# Fitting a nanobody to a loop of a Streptomyces SH3 domain-containing protein

A protein loop offers a binder few deep pockets, so exposed side chains have to be covered without crowding the backbone or stranding a charge. On this SH3 domain-containing protein from Streptomyces, the loop in question runs from charged residues into a nonpolar, proline-rich stretch, beside strands that carry leucines and a tyrosine. The binder is a nanobody (VHH) of 125 residues. All structures and binding effects here come from computation, and none should be taken as an experimental result.

Target sequence: MVTAPVASALPAQCAKDDTFPVPLAKTVTSNVNLRKAPGTGSASLGILTKGTKYTAHCLAYKGGTNWYYGKVTSGANKGTWGWAAWDYFRD

Starting nanobody: QVQLQESGGGTVQPGGSLKLSCSAAPELDVSKANSGWFRQAPGQEREFVAGIAATDGSTYYADSVKGRFTISRDNAMNAVYLQMNSVKAEDTAVYYCAAAIVVTVGGRRRFKFYWGQGTQVTVSS

The predicted pose of the binder on its target:
Amino acid sequence: MVTAPVASALPAQCAKDDTFPVPLAKTVTSNVNLRKAPGTGSASLGILTKGTKYTAHCLAYKGGTNWYYGKVTSGANKGTWGWAAWDYFRD
Amino acid sequence: QVQLQESGGGTVQPGGSLKLSCSAAPELDVSKANSGWFRQAPGQEREFVAGIAATDGSTYYADSVKGRFTISRDNAMNAVYLQMNSVKAEDTAVYYCAAAIVVTVGGRRRFKFYWGQGTQVTVSS
Repeated sequence: MVTAPVASALPAQCAKDDTFPVPLAKTVTSNVNLRKAPGTGSASLGILTKGTKYTAHCLAYKGGTNWYYGKVTSGANKGTWGWAAWDYFRD
Repeated sequence: QVQLQESGGGTVQPGGSLKLSCSAAPELDVSKANSGWFRQAPGQEREFVAGIAATDGSTYYADSVKGRFTISRDNAMNAVYLQMNSVKAEDTAVYYCAAAIVVTVGGRRRFKFYWGQGTQVTVSS
């Protein structure tokens, strides 16, 4: 949720009722796939390694767990948007 | 039962000012919630306007409103505000207050999201 220059609209992936009012800064706690959609069956866009910074914008429930949608803000995948299982993050 | 209630909407001339209020029910403590404002004009996608973080009160603004709008929080009144200055026709929209808190359910942390019903702001010359 972006205070970034051209992106005032909510990401199309974010449902109104599951969108964070403030983007959440998160840090990856163990390697996790960044995916095109929520769920372990969705294609991986890359692996976020421990320590990677990520800004979560919304949440979805799939496959018994929650998934963040957001933007990678550090490391090899910086700038990429995608879904990642929320259990792999800390504040 | 209403958890967030917006007020203060109305008609304002371009260049004018308007202050929106969002009152939270007592069970929703705004001092512990990330809170924000969103808006939606007819035929448009809902867009983020401003947010204020629970932790340190850091504020966040969409580029389209930076320097013109100010979000604030009053913990004693359990309320969040949006001061709209130098309004433009493009600010015409329904404005929604939103909040998210972390709760513990069965020993696990979960987000609980709240949205108001919206208040109309119309900028007309």

Numbering is sequential along each chain and follows no antibody convention. In the starting model, the nanobody's N34 and Y60 lie against target V22, while its F38 and A100 meet target P21. From CDR3, F111 sits among target F20, L24, L59, Y68 and W86, and F113 covers the target from D17 to F20, along with L59. Framework residues R46, F48, D63 and W115 reach parts of the target nearer its N terminus.

Every mutation is in the nanobody, and each mutant is compared with the baseline, the best design up to that point.

## CDR1 and CDR2 at the target's P21 and V22

The CDR1 mutation N34D comes out ahead in the prediction and becomes the baseline. The asparagine rests against target V22, and the aspartate reaches P21 as well. The two side chains are almost the same size, and the new carboxylate has no evident charged partner. A closer fit to the loop may contribute, but the contacts do not say why an acid is preferred.

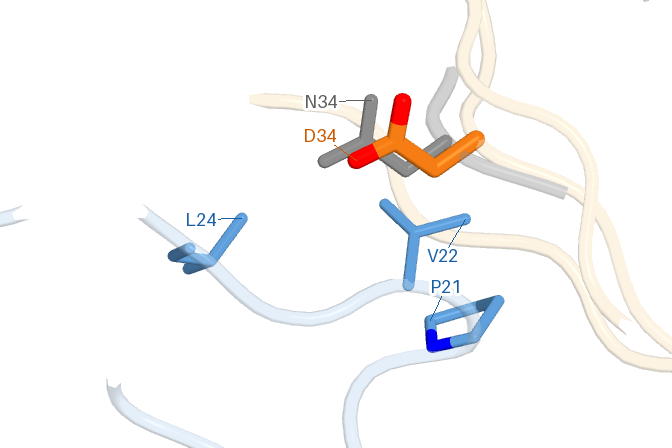
N34D beside target P21, V22 and L24, with the old side chain in gray, the new one in orange and the target's residues in blue. Dashes in these pictures mark polar contacts in a single prediction; the discussion ignores those that don't recur across predictions.

D34M scores level with the baseline, so the aspartate stays. Methionine keeps the contacts with target P21 and V22 and extends to F20 and L24, while the nanobody's R46 picks up target L10. A flexible, nonpolar side chain looks well suited to these neighbors, yet touching more of them brings no predicted gain.

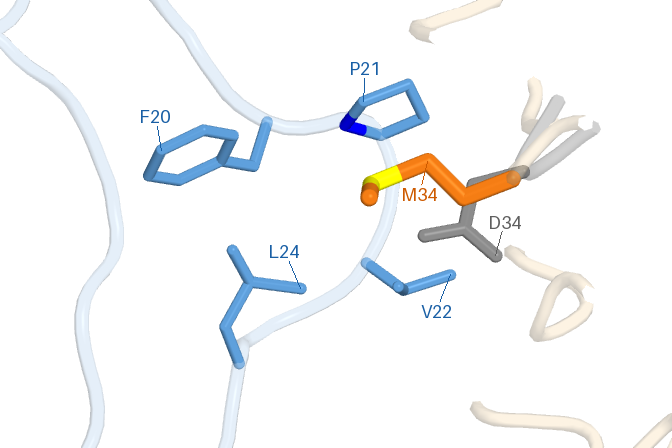
D34M with target F20, P21, V22 and L24.

Next door, S35L is predicted to be tolerated, with no advantage, and is not kept. Serine only grazes target P21 and V22, and leucine does the same. The added carbon atoms apparently do little for the interface.

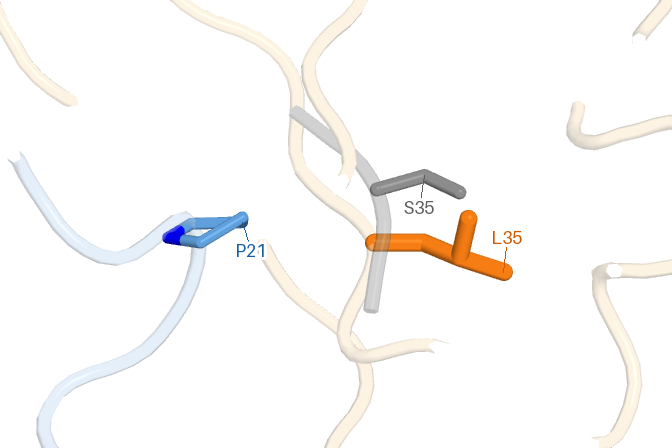
S35L near target P21.

In CDR2, Y60W ranks about the same as the baseline, which keeps its tyrosine. Both rings lie against target V22 and P23. An aromatic face is a natural partner for valine and proline, and the smaller ring seems to cover what is available.

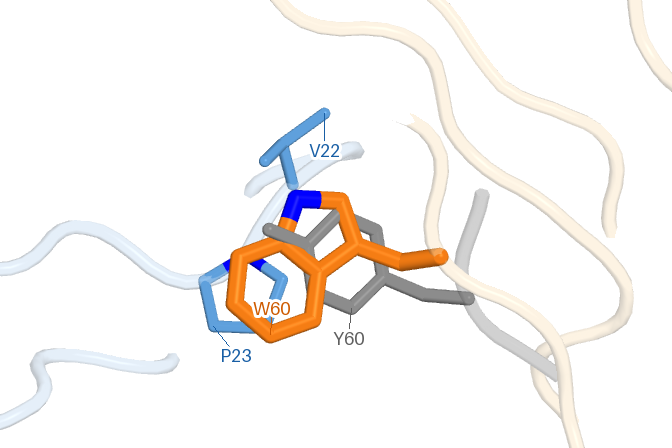
Y60W against target V22 and P23.

G36A, back in CDR1, scores far below the baseline and is discarded. The glycine makes only slight contact with target P21, but with alanine the prediction no longer settles on a reliable complex. Glycine may leave room that even a methyl group would obstruct, or allow a backbone shape that the nanobody needs. Without a dependable model, these explanations cannot be separated.

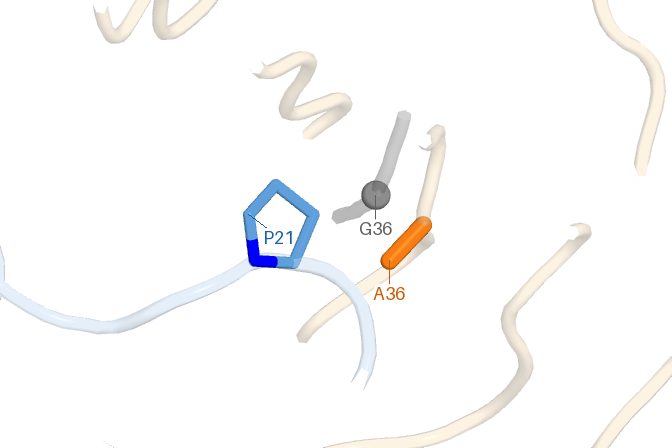
G36A near target P21.

S35W leaves the score essentially unchanged, and serine is retained. Even tryptophan only brushes target P21 and V22. Together with the leucine result, this suggests that the side chain at position 35 is directed away from the contact surface.

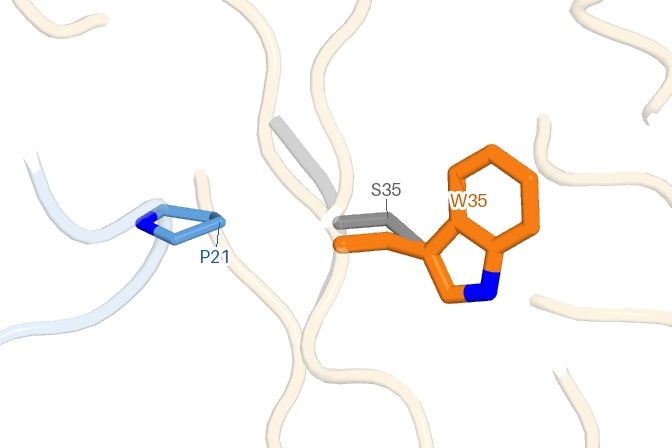
S35W near target P21.

The CDR2 mutation G51S is predicted to be severely damaging and is dropped. This glycine lies at the edge of contact with target P21 and V22, and the serine mutant yields no trustworthy binding arrangement. As at position 36, the absence of a side chain may be what lets the nanobody and the loop fit together.

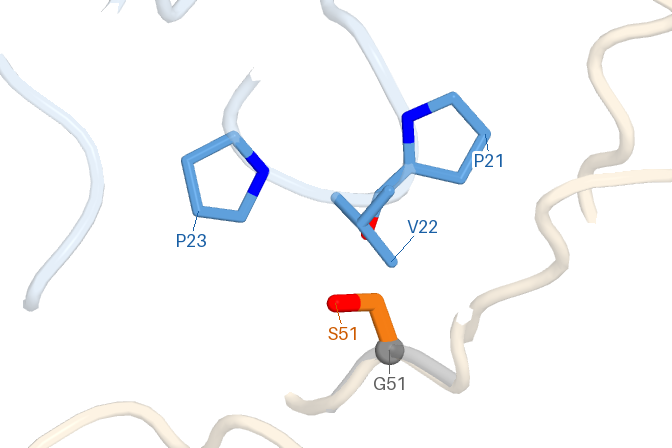
G51S laid onto the earlier design's pose, with target P21, V22 and P23.

The double mutant S35Y+G51S also falls far behind in the prediction, and neither mutation is kept. Both original residues lightly touch target P21 and V22, whereas the mutant cannot be placed with confidence. G51S does comparable harm alone, so it is enough to account for the result. Tyrosine evidently does not rescue it, and the tyrosine's own effect remains unknown.

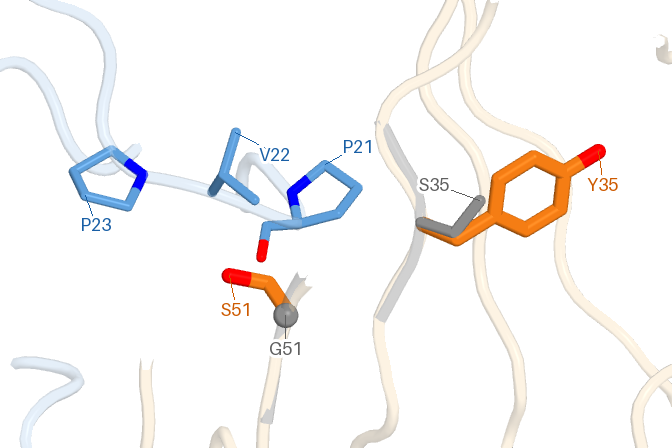
S35Y+G51S laid onto the earlier design's pose, with target P21, V22 and P23.

## The aromatic patch and the loop beside it

In CDR3, F111W is superior by the score and joins N34D in the baseline. In the model carrying N34D alone, the phenylalanine contacts target F20, L24 and W86. Tryptophan keeps these, reaches L59 and forms a hydrogen bond to Y68. The indole offers a broader nonpolar face and a ring NH, a donor that phenylalanine lacks. That combination plausibly suits a hydrophobic patch with a tyrosine at its edge.

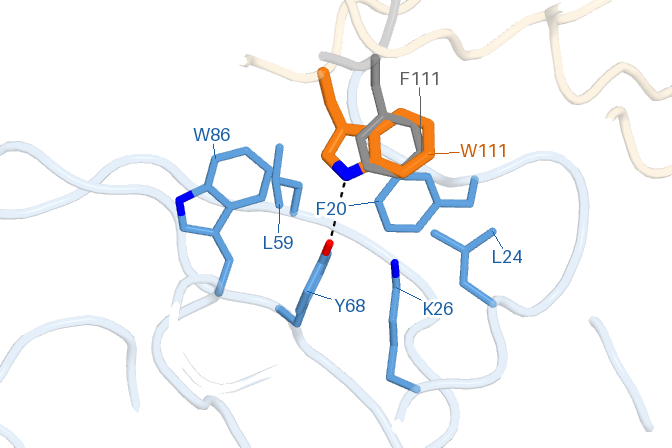
F111W among target F20, L24, K26, L59, Y68 and W86.

G36D ranks far lower than this baseline and is rejected. The glycine's glancing contact with target P21 gives way to a complex that cannot be modelled reliably. A carboxylate would be awkward beside a nonpolar loop, but neutral alanine fares very badly here too. The simpler inference is that this position has little tolerance for a side chain.

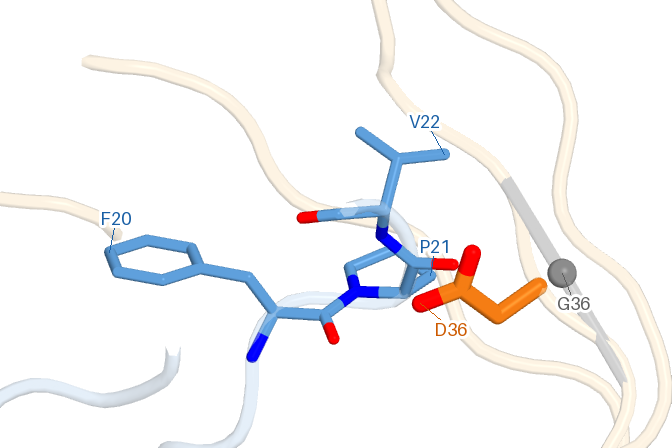
G36D laid onto the earlier design's pose, with target F20, P21 and V22.

S35P scores far below the baseline, so serine again stays. Proline still skims target P21 but no longer V22, and the neighboring D34 loses its contact with P21. Since leucine and tryptophan are accepted here, bulk is an unlikely cause. Proline removes the backbone NH and restricts the main chain, which could distort the segment that carries positions 34 and 36.

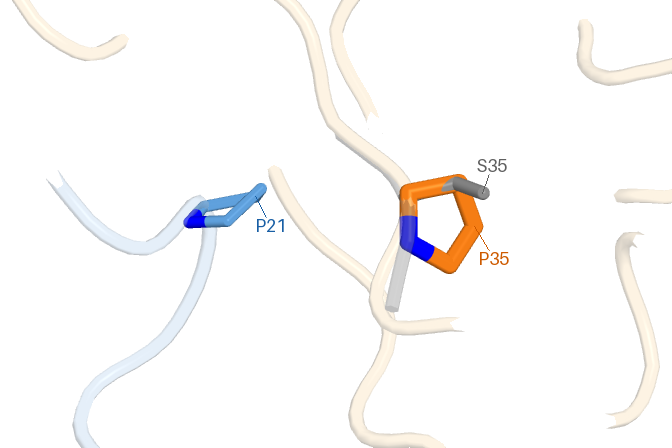
S35P near target P21.

For F113K the prediction is heavily unfavorable, and phenylalanine is kept. Its ring lies across target D18, T19, F20 and L59, while the lysine mutant has no convincing bound arrangement. The nearby target aspartates might seem to invite a positive charge. The result suggests instead that the position needs a flat, nonpolar surface to cover F20 and L59, which a slender, charged chain cannot provide.

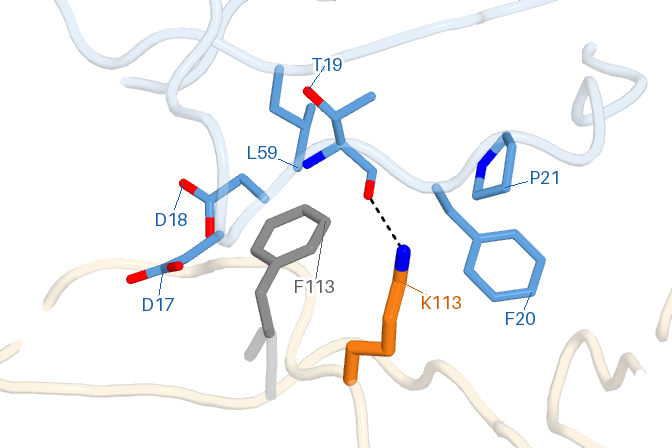
F113K with target D17, D18, T19, F20, P21 and L59.

## CDR3 around the target's W86 and P21

R109G comes out behind in the prediction and is not adopted. Arginine and glycine both make only marginal contact with target W86. Elsewhere, the nanobody's R46 gains contact with target L10 and its F48 forms a backbone hydrogen bond with target S8, so the mutant ranks lower despite added contacts. The contacts do not explain the loss, though glycine could make CDR3 more flexible.

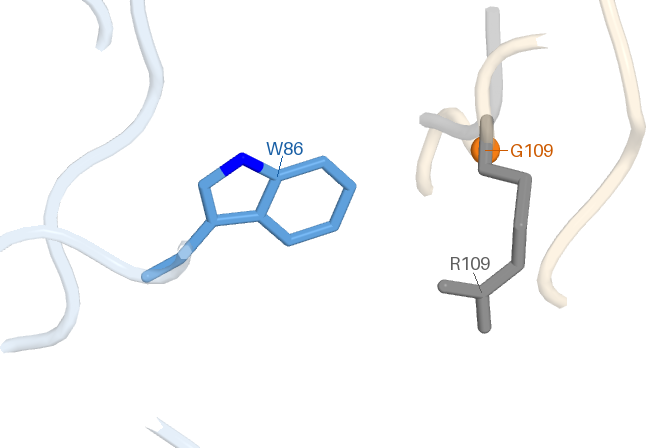
R109G near target W86.

A98V+R110Q is predicted to be advantageous, and both mutations enter the baseline alongside N34D and F111W. Where alanine scarcely reaches target P21, valine sits against it. Position 110 stays on the fringe of target W86 as either arginine or glutamine.

The nanobody also shifts on the target. Its F48 gains P21, its A100 moves from P21 to F20, its W111 now packs against Y68, and its D34 gives up P21. Valine filling space beside the proline ring is an attractive explanation, but removing a positive charge from CDR3 could matter too. Neither mutation is tried alone, so the credit belongs to the pair.

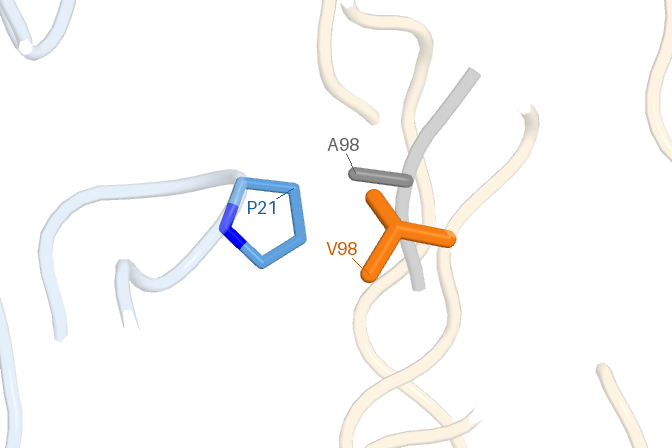
A98V, from the mutant A98V+R110Q, beside target P21.

R109W is inferior by the score, and arginine remains. In the new baseline, R109 lies against target W86, an arrangement that suits arginine's long chain and flat, charged tip. Tryptophan hardly reaches that ring. The nanobody moves, losing the packing of its F48 on target P21, A100 on F20 and W111 on Y68. With both glycine and tryptophan ranking lower, arginine may help to position CDR3 in a way that neither flexibility nor aromatic bulk reproduces.

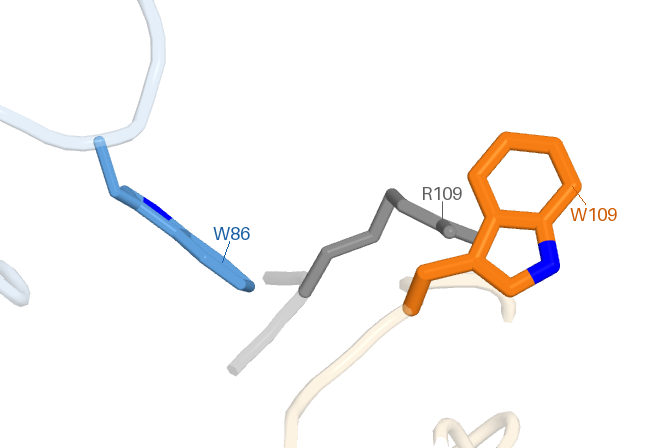
R109W near target W86.

A100S is predicted to be very damaging and is set aside. Alanine rests on target F20, whereas serine meets P21 in a shifted complex, and the nanobody's F48 loses its own contact with P21. The mutation adds only a hydroxyl group, but among nonpolar rings that group probably sheds water without finding a hydrogen-bond partner.

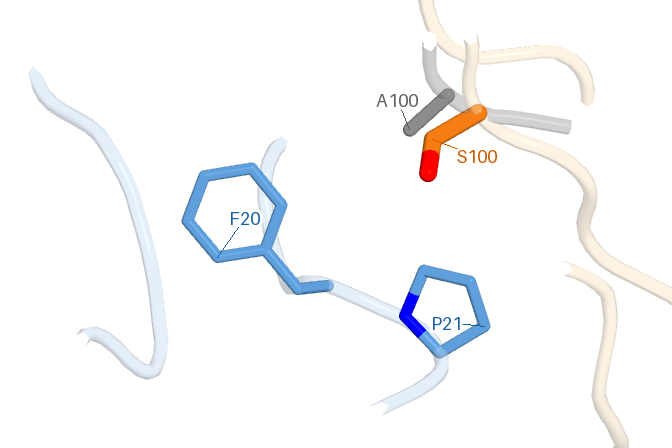
A100S beside target F20 and P21.

## The outskirts of CDR2

S58A ranks neither clearly higher nor lower, and the baseline stands. Neither serine nor alanine has a consistent contact with the target. Removing a hydroxyl group this far from the interface would be expected to matter little.

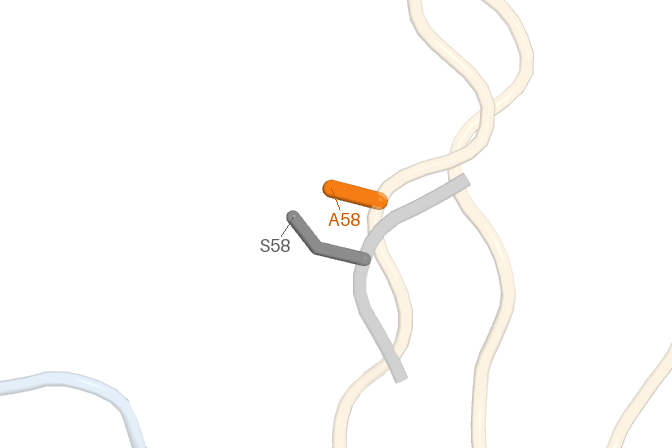
S58A, with no target residue close enough to be drawn.

## The assembled interface

The best design overall is N34D+A98V+R110Q+F111W. It scores far above the starting nanobody, although its modelled interface is only moderately confident.

Final nanobody: QVQLQESGGGTVQPGGSLKLSCSAAPELDVSKADSGWFRQAPGQEREFVAGIAATDGSTYYADSVKGRFTISRDNAMNAVYLQMNSVKAEDTAVYYCVAAIVVTVGGRRQWKFYWGQGTQVTVSS

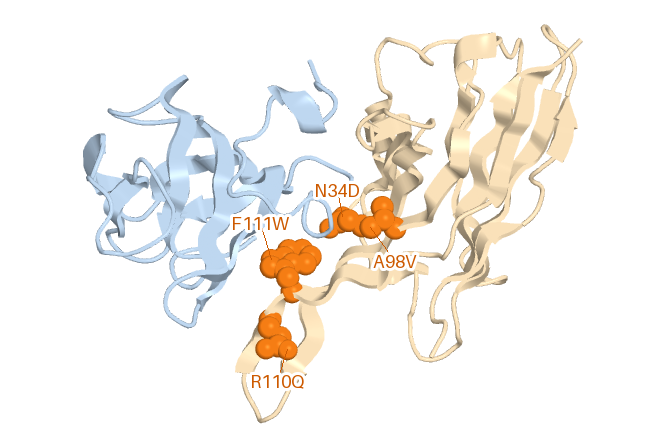
The whole final complex, with the target in pale blue, the nanobody in pale orange and the side chains that differ from the start as orange spheres.

The predictions favor a binder that covers the target's F20 to P23 stretch and the adjoining aromatic patch with closely fitted, largely nonpolar side chains. In CDR3, tryptophan is preferred at 111, where it meets target F20, L24, L59 and W86 and hydrogen-bonds to Y68. Phenylalanine at 113 and alanine at 100 complete the cover over F20, and arginine at 109 borders W86.

Target P21 is surrounded by the nanobody's F38, F48 and V98, with the valine supported only in combination with Q110. Target V22 meets D34, A53 and Y60. Aspartate or methionine serves at 34, and tyrosine or tryptophan at 60. At the acidic end of the loop, R46 forms a salt bridge with target D17 and W115 hydrogen-bonds to its backbone, although neither is tested by mutation.

The predictions also favor keeping glycine at 36 and 51 and arginine at 109, and avoiding proline at 35, a hydroxyl at 100 and lysine at 113. Extra bulk at 34, 35 or 60 earns nothing, while some of the smallest additions beside target P21 carry large predicted penalties.